Changes to a nanobody against a Bauldia TfoX N-terminal domain protein

The target is the TfoX N-terminal domain-containing protein from Bauldia.

Target sequence: MPKTLLTDDENPDLAAWRHLADDLVANESGVERGRMMSSDAVKFGGKVFAFYTTKGKFAGLGVKLGRDIDVFSLGLSEWEYLAPFKSKPPMMDWILIGPKDRARWPDMARFALDMMRAANKLEAARKMGKK

Starting nanobody: EVQLVESGGGLVQPGRSLTLSCAASGFTFSRYLMGWYRQAPGKQRELVAAIYRGLTMYADSVKGRFTISRDNAKNSIYLQMNSLRPEDTALYYCARALFGRLDEPDVWGQGTQVTVSS

Co-folded model of the target and the binder:
Amino acid sequence: MPKTLLTDDENPDLAAWRHLADDLVANESGVERGRMMSSDAVKFGGKVFAFYTTKGKFAGLGVKLGRDIDVFSLGLSEWEYLAPFKSKPPMMDWILIGPKDRARWPDMARFALDMMRAANKLEAARKMGKK
Amino acid sequence: EVQLVESGGGLVQPGRSLTLSCAASGFTFSRYLMGWYRQAPGKQRELVAAIYRGLTMYADSVKGRFTISRDNAKNSIYLQMNSLRPEDTALYYCARALFGRLDEPDVWGQGTQVTVSS
């Protein structure tokens, strides 16, 4: 075991992410493991919809929920809009959900998957139908 | 027993509005993703709108015209349909879905007919 890396037993947030990512790949059609820059991620149709990071205000689950939602109504205790670069505005279609809401991670990732599937279906239809 | 009962359908002229209601029973309503689906004659059933708390999704064809809402105290969801068009004519279904499975709802209502015609 590397000295600078925690095992799943020593980092329950990373363990929860790994179990979620494995479960999504195993049980959700079209989901594959991938990367979001340096972060472990899951993809559908070649596009990331969820990832795990330690680089935000807190370690957590990043999910793509779109910019048209009322995030405040979700009742999350610990979240922020994704802002990977201080010189740029936050990415308003992504949120980072902290460990206080770890129990919510599976449902939020699966809702992001629903949104990605809908977006991918629309994109595929546009490419197929030139009418 | 799990039940979803739609109401509020009818015959309306183009450009008018309708509100559909769906009353749910037999399950812990607040825990589920809920949606409105429709099936026009000769077409496959399609998602119209879905809701979980403040998270909503809409089909592109209805964005800006339809609004889904939810009242957990009444175990109900609603679909406000404005600026109705003939192509909105369909049998409208309320449905319950697991997260990640909006394309495969696990409980369906019986449907309520909406007909938009001059």

All structures and shifts in binding described here are computed predictions, not measurements.

The first variant carries F99Y in the binder's CDR3, and frankly the prediction looks like a large step backward. Phe99 rests against Asp107, Arg110 and Phe111 on a target helix, whereas the tyrosine variant has no reliable placement on the target. Only a hydroxyl has been added, so the site probably has little tolerance for extra length or polarity.

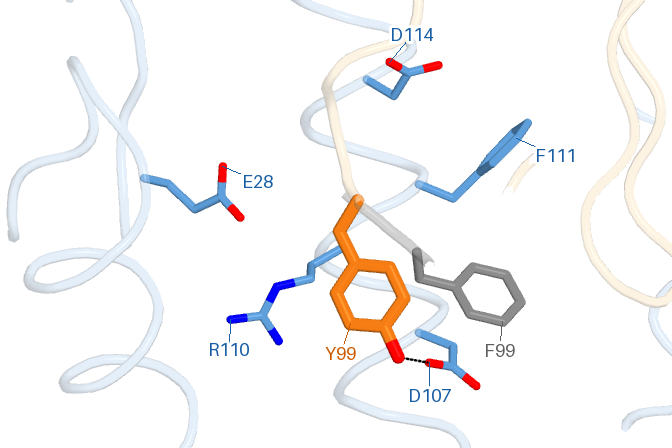
F99Y is shown with the old side chain in gray, the new one in orange, and target residues including Asp107, Arg110 and Phe111 in blue. Throughout, dashed lines are the polar contacts of just the one model drawn; some don't hold up in repeat predictions, and the text doesn't count them.

If R53L is made in CDR2, the nanobody is predicted to bind less well than the baseline, still the starting design. Arg53 both packs against target Leu74 and hydrogen bonds to its backbone. Leucine keeps only the packing, and the backbone bond from binder Gly100 to target Arg110 also disappears. Those losses apparently outweigh the relief of removing a positive charge near target Arg104.

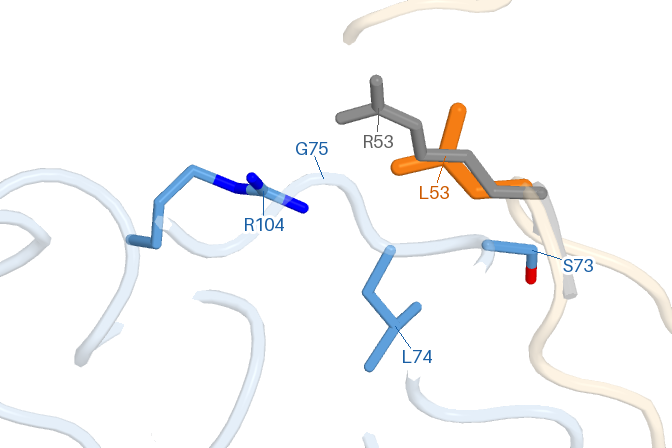
R53L is shown with target Ser73, Leu74, Gly75 and Arg104.

With L55I in CDR2 and D103G in CDR3 included, the binder is expected to fall far short of the baseline. Leu55 sits in a hydrophobic patch formed by target Leu65, Ile69, Leu74, Met108 and Phe111, while Asp103 only grazes target Arg117. The variant cannot be placed with confidence. A beta-branched side chain may fit the patch poorly, or glycine may loosen CDR3, but the two effects cannot be separated.

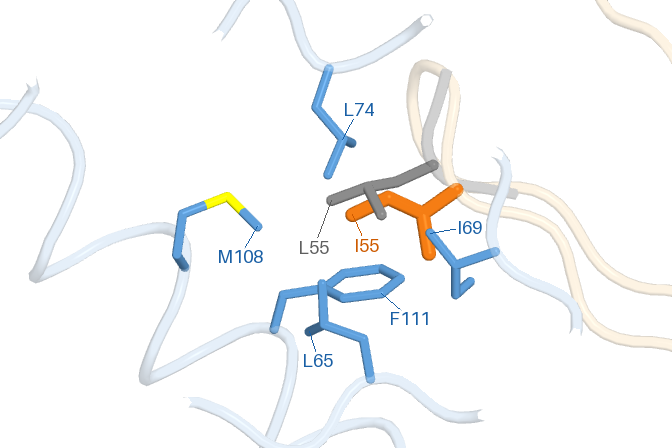
L55I is shown among target Leu65, Ile69, Leu74, Met108 and Phe111.

In silico, pairing L98N with R101H in CDR3 leaves affinity on par with the baseline, and neither is kept. Binder position 98 just brushes target Asp114 either way. Arg101 forms a salt bridge with target Glu28 and hydrogen bonds to target Asn27 and Asp114, while histidine instead packs against Glu28 and hydrogen bonds to it. Binder Gly54, Gly100 and Leu102 also lose backbone bonds, so the contacts do not readily explain the even result.

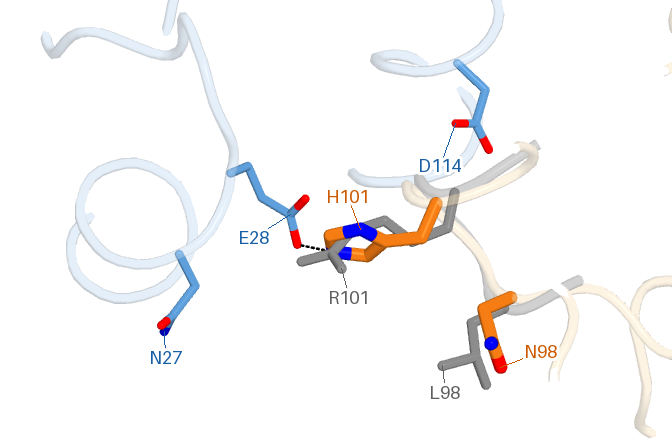
R101H and L98N are shown with target Asn27, Glu28 and Asp114.

The D103F variant looks like a predicted improvement and becomes the baseline. Where the binder's aspartate hardly reaches target Arg117, phenylalanine lies against Arg117, Ala118 and Lys121. Arginine and lysine have long hydrocarbon stems, which together with alanine plausibly offer the ring a nonpolar shelf. The gain comes despite loss of the backbone bond between binder Gly54 and target Asp70.

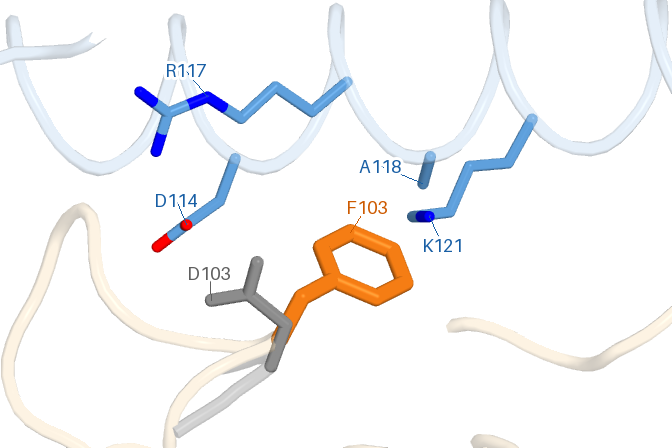
D103F is shown with target Asp114, Arg117, Ala118 and Lys121.

If that same position is changed again with F103W, modelled binding becomes far worse. Phenylalanine's packing against target Arg117, Ala118 and Lys121 gives way to a complex too uncertain to interpret. The larger indole may not fit where the phenyl ring does, and Phe103 stays.

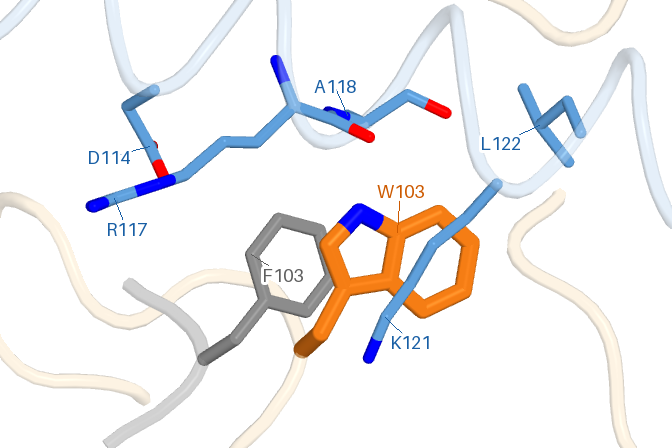
F103W is shown with target Arg117, Ala118, Lys121 and Leu122.

As long as it carries G100W in CDR3, the binder is predicted to underperform the baseline by a wide margin. Gly100 uses its backbone to hydrogen bond with target Arg110, Asp114 and Arg117, and with tryptophan no dependable binding mode emerges. The loop likely runs too close to the target helix here to accommodate a bulky side chain.

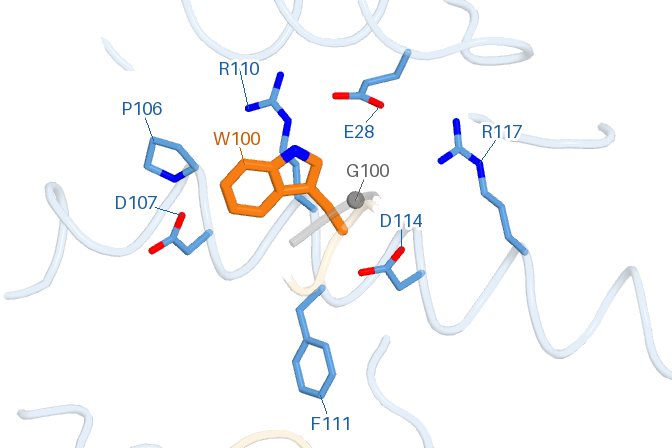
G100W is laid onto the earlier design's pose, with target residues including Arg110, Asp114 and Arg117.

The computed affinity of the F99L variant improves over the baseline, and the change is carried forward alongside D103F. Leucine contacts the same target residues as phenylalanine, namely Asp107, Arg110 and Phe111. Meanwhile binder Arg101 no longer sits near the like charge of target Arg117. A smaller, still nonpolar side chain may let the loop settle more comfortably, which would also fit the poor result with tyrosine.

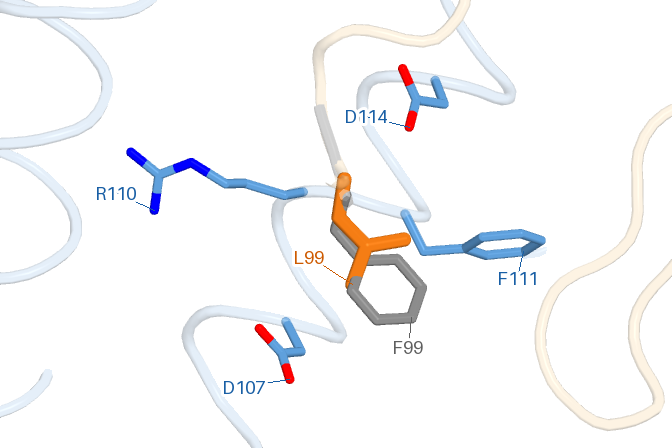
F99L is shown with target Asp107, Arg110, Phe111 and Asp114.

Next is L98G, which honestly looks like a major setback in the prediction. Both leucine and glycine make only glancing contact with target Asp114, so the interface offers no explanation. Since asparagine is tolerated here in the earlier paired variant, leucine itself may not be required. Glycine may simply make CDR3 too flexible.

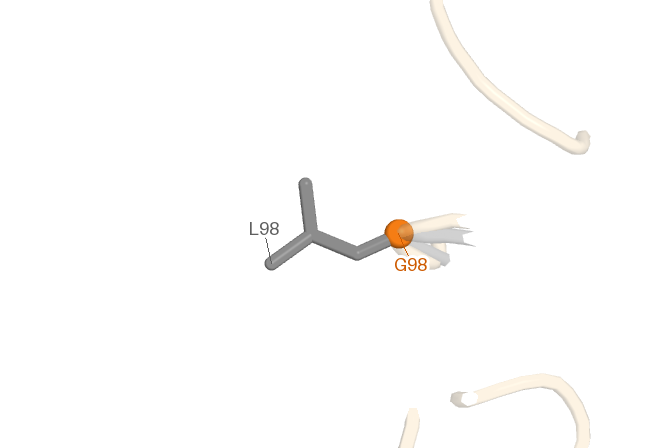
L98G is shown with no target residue near enough to draw.

If L55Q and L102H are made together, the nanobody is expected to bind much more weakly. In the baseline, Leu55 nestles against target Ile69, Leu74 and Phe111, and Leu102 packs against target Asp114 while its backbone hydrogen bonds to that residue. The variant has no trustworthy pose. A polar amide in the hydrophobic patch is a reasonable suspect, though the histidine could also be responsible.

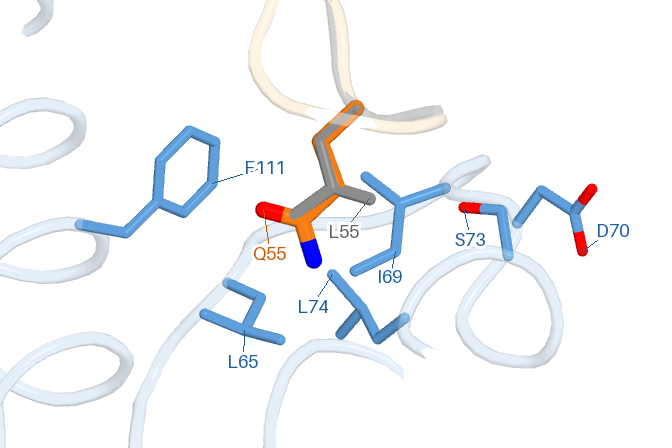
L55Q is laid onto the earlier design's pose, with target residues including Ile69, Leu74 and Phe111.

With L33V in CDR1 and L99K in CDR3 present, the binder is predicted to trail far behind the baseline. Leu33 packs against target Phe111 and Asp114, whereas the shorter valine scarcely reaches Phe111. Lys99 gains a salt bridge with target Asp107 but gives up leucine's packing against Arg110 and Phe111. Elsewhere, binder Tyr52 gains a hydrogen bond to Asp107, and binder Arg53 stops packing against target Leu74. The new polar contacts seem not to repay the lost packing, although neither change can be blamed alone.

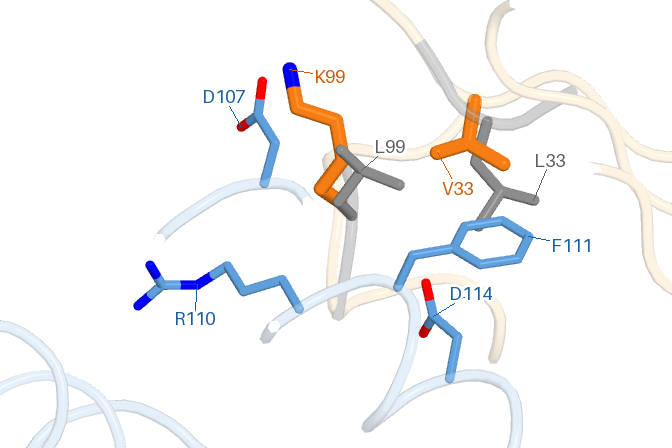
L99K and L33V are shown with target Asp107, Arg110, Phe111 and Asp114.

In silico, the L99D variant's affinity declines steeply relative to the baseline. Leucine's seat on target Asp107, Arg110 and Phe111 is replaced by no convincing arrangement at all. Aspartate removes hydrophobic surface and would bring a negative charge near Asp107, so the result supports the idea that binder position 99 should be nonpolar.

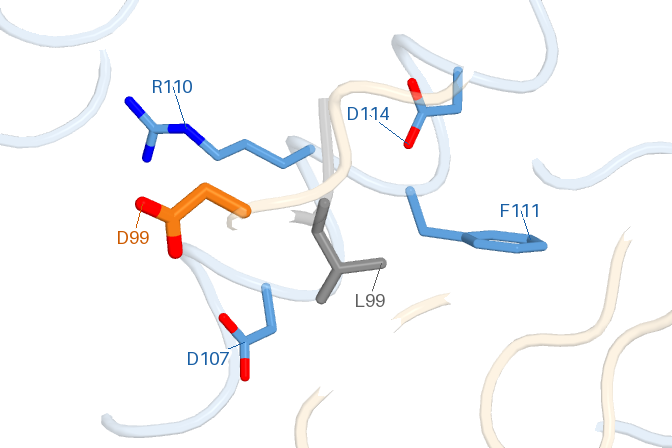
L99D is laid onto the earlier design's pose, with target Asp107, Arg110, Phe111 and Asp114.

The variant combining G54A and L102I looks like a step forward in the prediction, and both changes join the baseline. Ala54 packs against target Ser73, where glycine makes a backbone hydrogen bond. Ile102 keeps leucine's backbone bond and packing with target Asp114 and also reaches Arg117. Binder Tyr52 now packs against and hydrogen bonds to target Asp107, and binder Leu55 regains target Met108. In exchange, the binder loses the packing of Arg53 against target Leu74, the salt bridge from Asp60 to target Arg126, and the backbone bond from Gly100 to target Arg110. Closer packing overall may explain the gain, but it belongs to the pair.

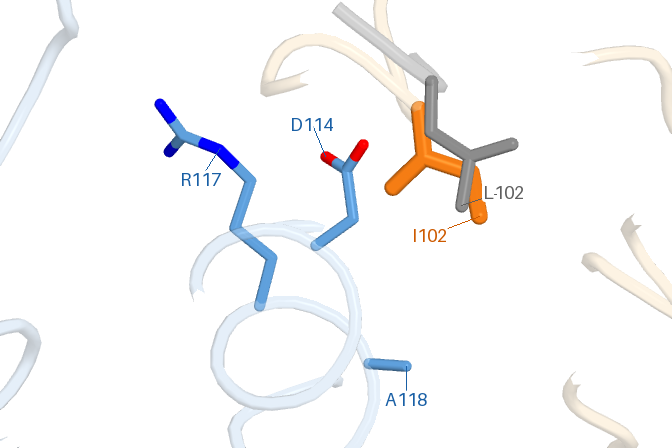
L102I is shown with target Asp114, Arg117 and Ala118.

If A54H is made, the nanobody is predicted to bind about equally well, so Ala54 stays. Histidine preserves the packing against target Ser73 and adds a hydrogen bond to its backbone. There seems to be room for a larger residue, but the new bond may do little more than replace one with water.

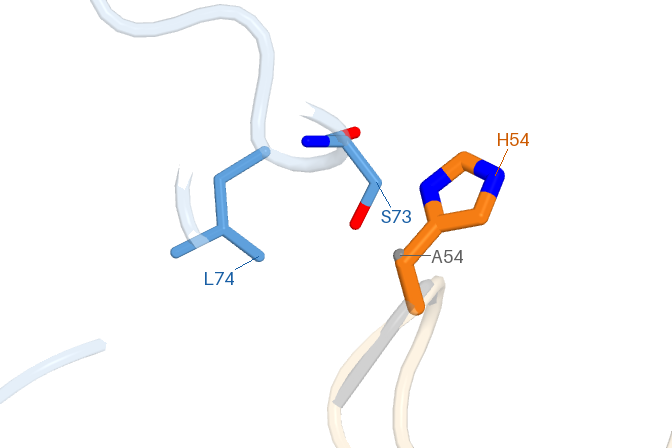
A54H is shown with target Ser73 and Leu74.

With T56V included in CDR2, the binder is expected to track the baseline closely, and the change is not kept. Threonine and valine are similar in shape, and each only skims target Ile69 and Phe111. Swapping a hydroxyl for a methyl presumably matters little with so slight a contact.

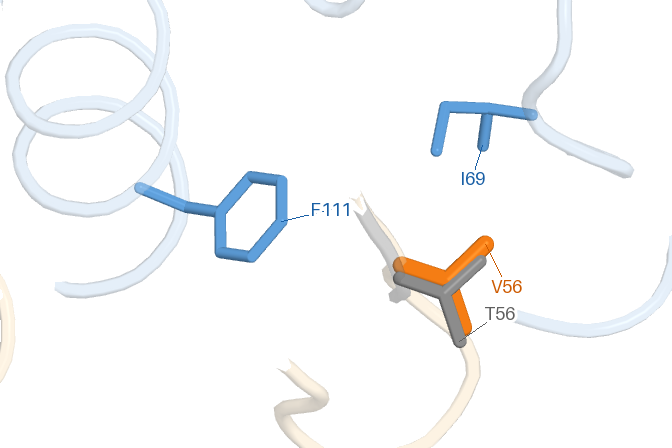
T56V is shown with target Ile69 and Phe111.

The best design overall carries G54A, F99L, L102I and D103F. It is predicted to bind far better than the starting nanobody, and its interface is modelled with confidence.

Final nanobody: EVQLVESGGGLVQPGRSLTLSCAASGFTFSRYLMGWYRQAPGKQRELVAAIYRALTMYADSVKGRFTISRDNAKNSIYLQMNSLRPEDTALYYCARALLGRIFEPDVWGQGTQVTVSS

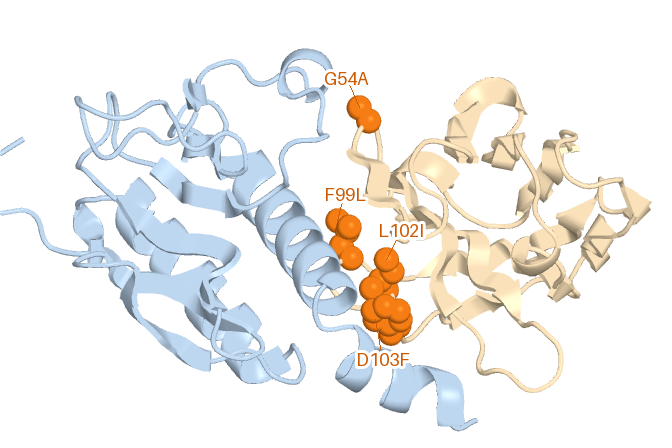
The whole final complex is shown with the target in pale blue, the binder in pale orange, and side chains that differ from the start as orange spheres.

For this target, the predictions favor a binder that covers Phe111 and its neighbors with well-fitted hydrophobic side chains. Binder Leu33, Tyr52, Leu55, Met57 and Leu99 all converge on that ring, and Leu55 extends to target Ile69, Leu74 and Met108. Binder position 99 does best with leucine, and position 103 with a phenylalanine lying along target Arg117 and Ala118. Alanine at 54 and isoleucine at 102 are favored as a pair.

Polar contacts frame this packing. The backbone of binder residues 100 to 102 hydrogen bonds to target Asp114, with glycine preferred over bulk at 100. Binder Tyr52 bonds to target Asp107, and binder Arg101 and Lys63 form salt bridges with target Glu28 and Asp68, respectively. Arginine is preferred to leucine at binder position 53, while positions 54, 56 and 101 appear to allow some substitution.

The predictions argue against tryptophan at 100 or 103, glycine at 98, and polar or charged side chains at 99. They also suggest keeping Leu33 and Leu55, although that evidence comes only from paired changes. Overall, they favor snug nonpolar contact that leaves the CDR3 backbone free to lie close against the target helix.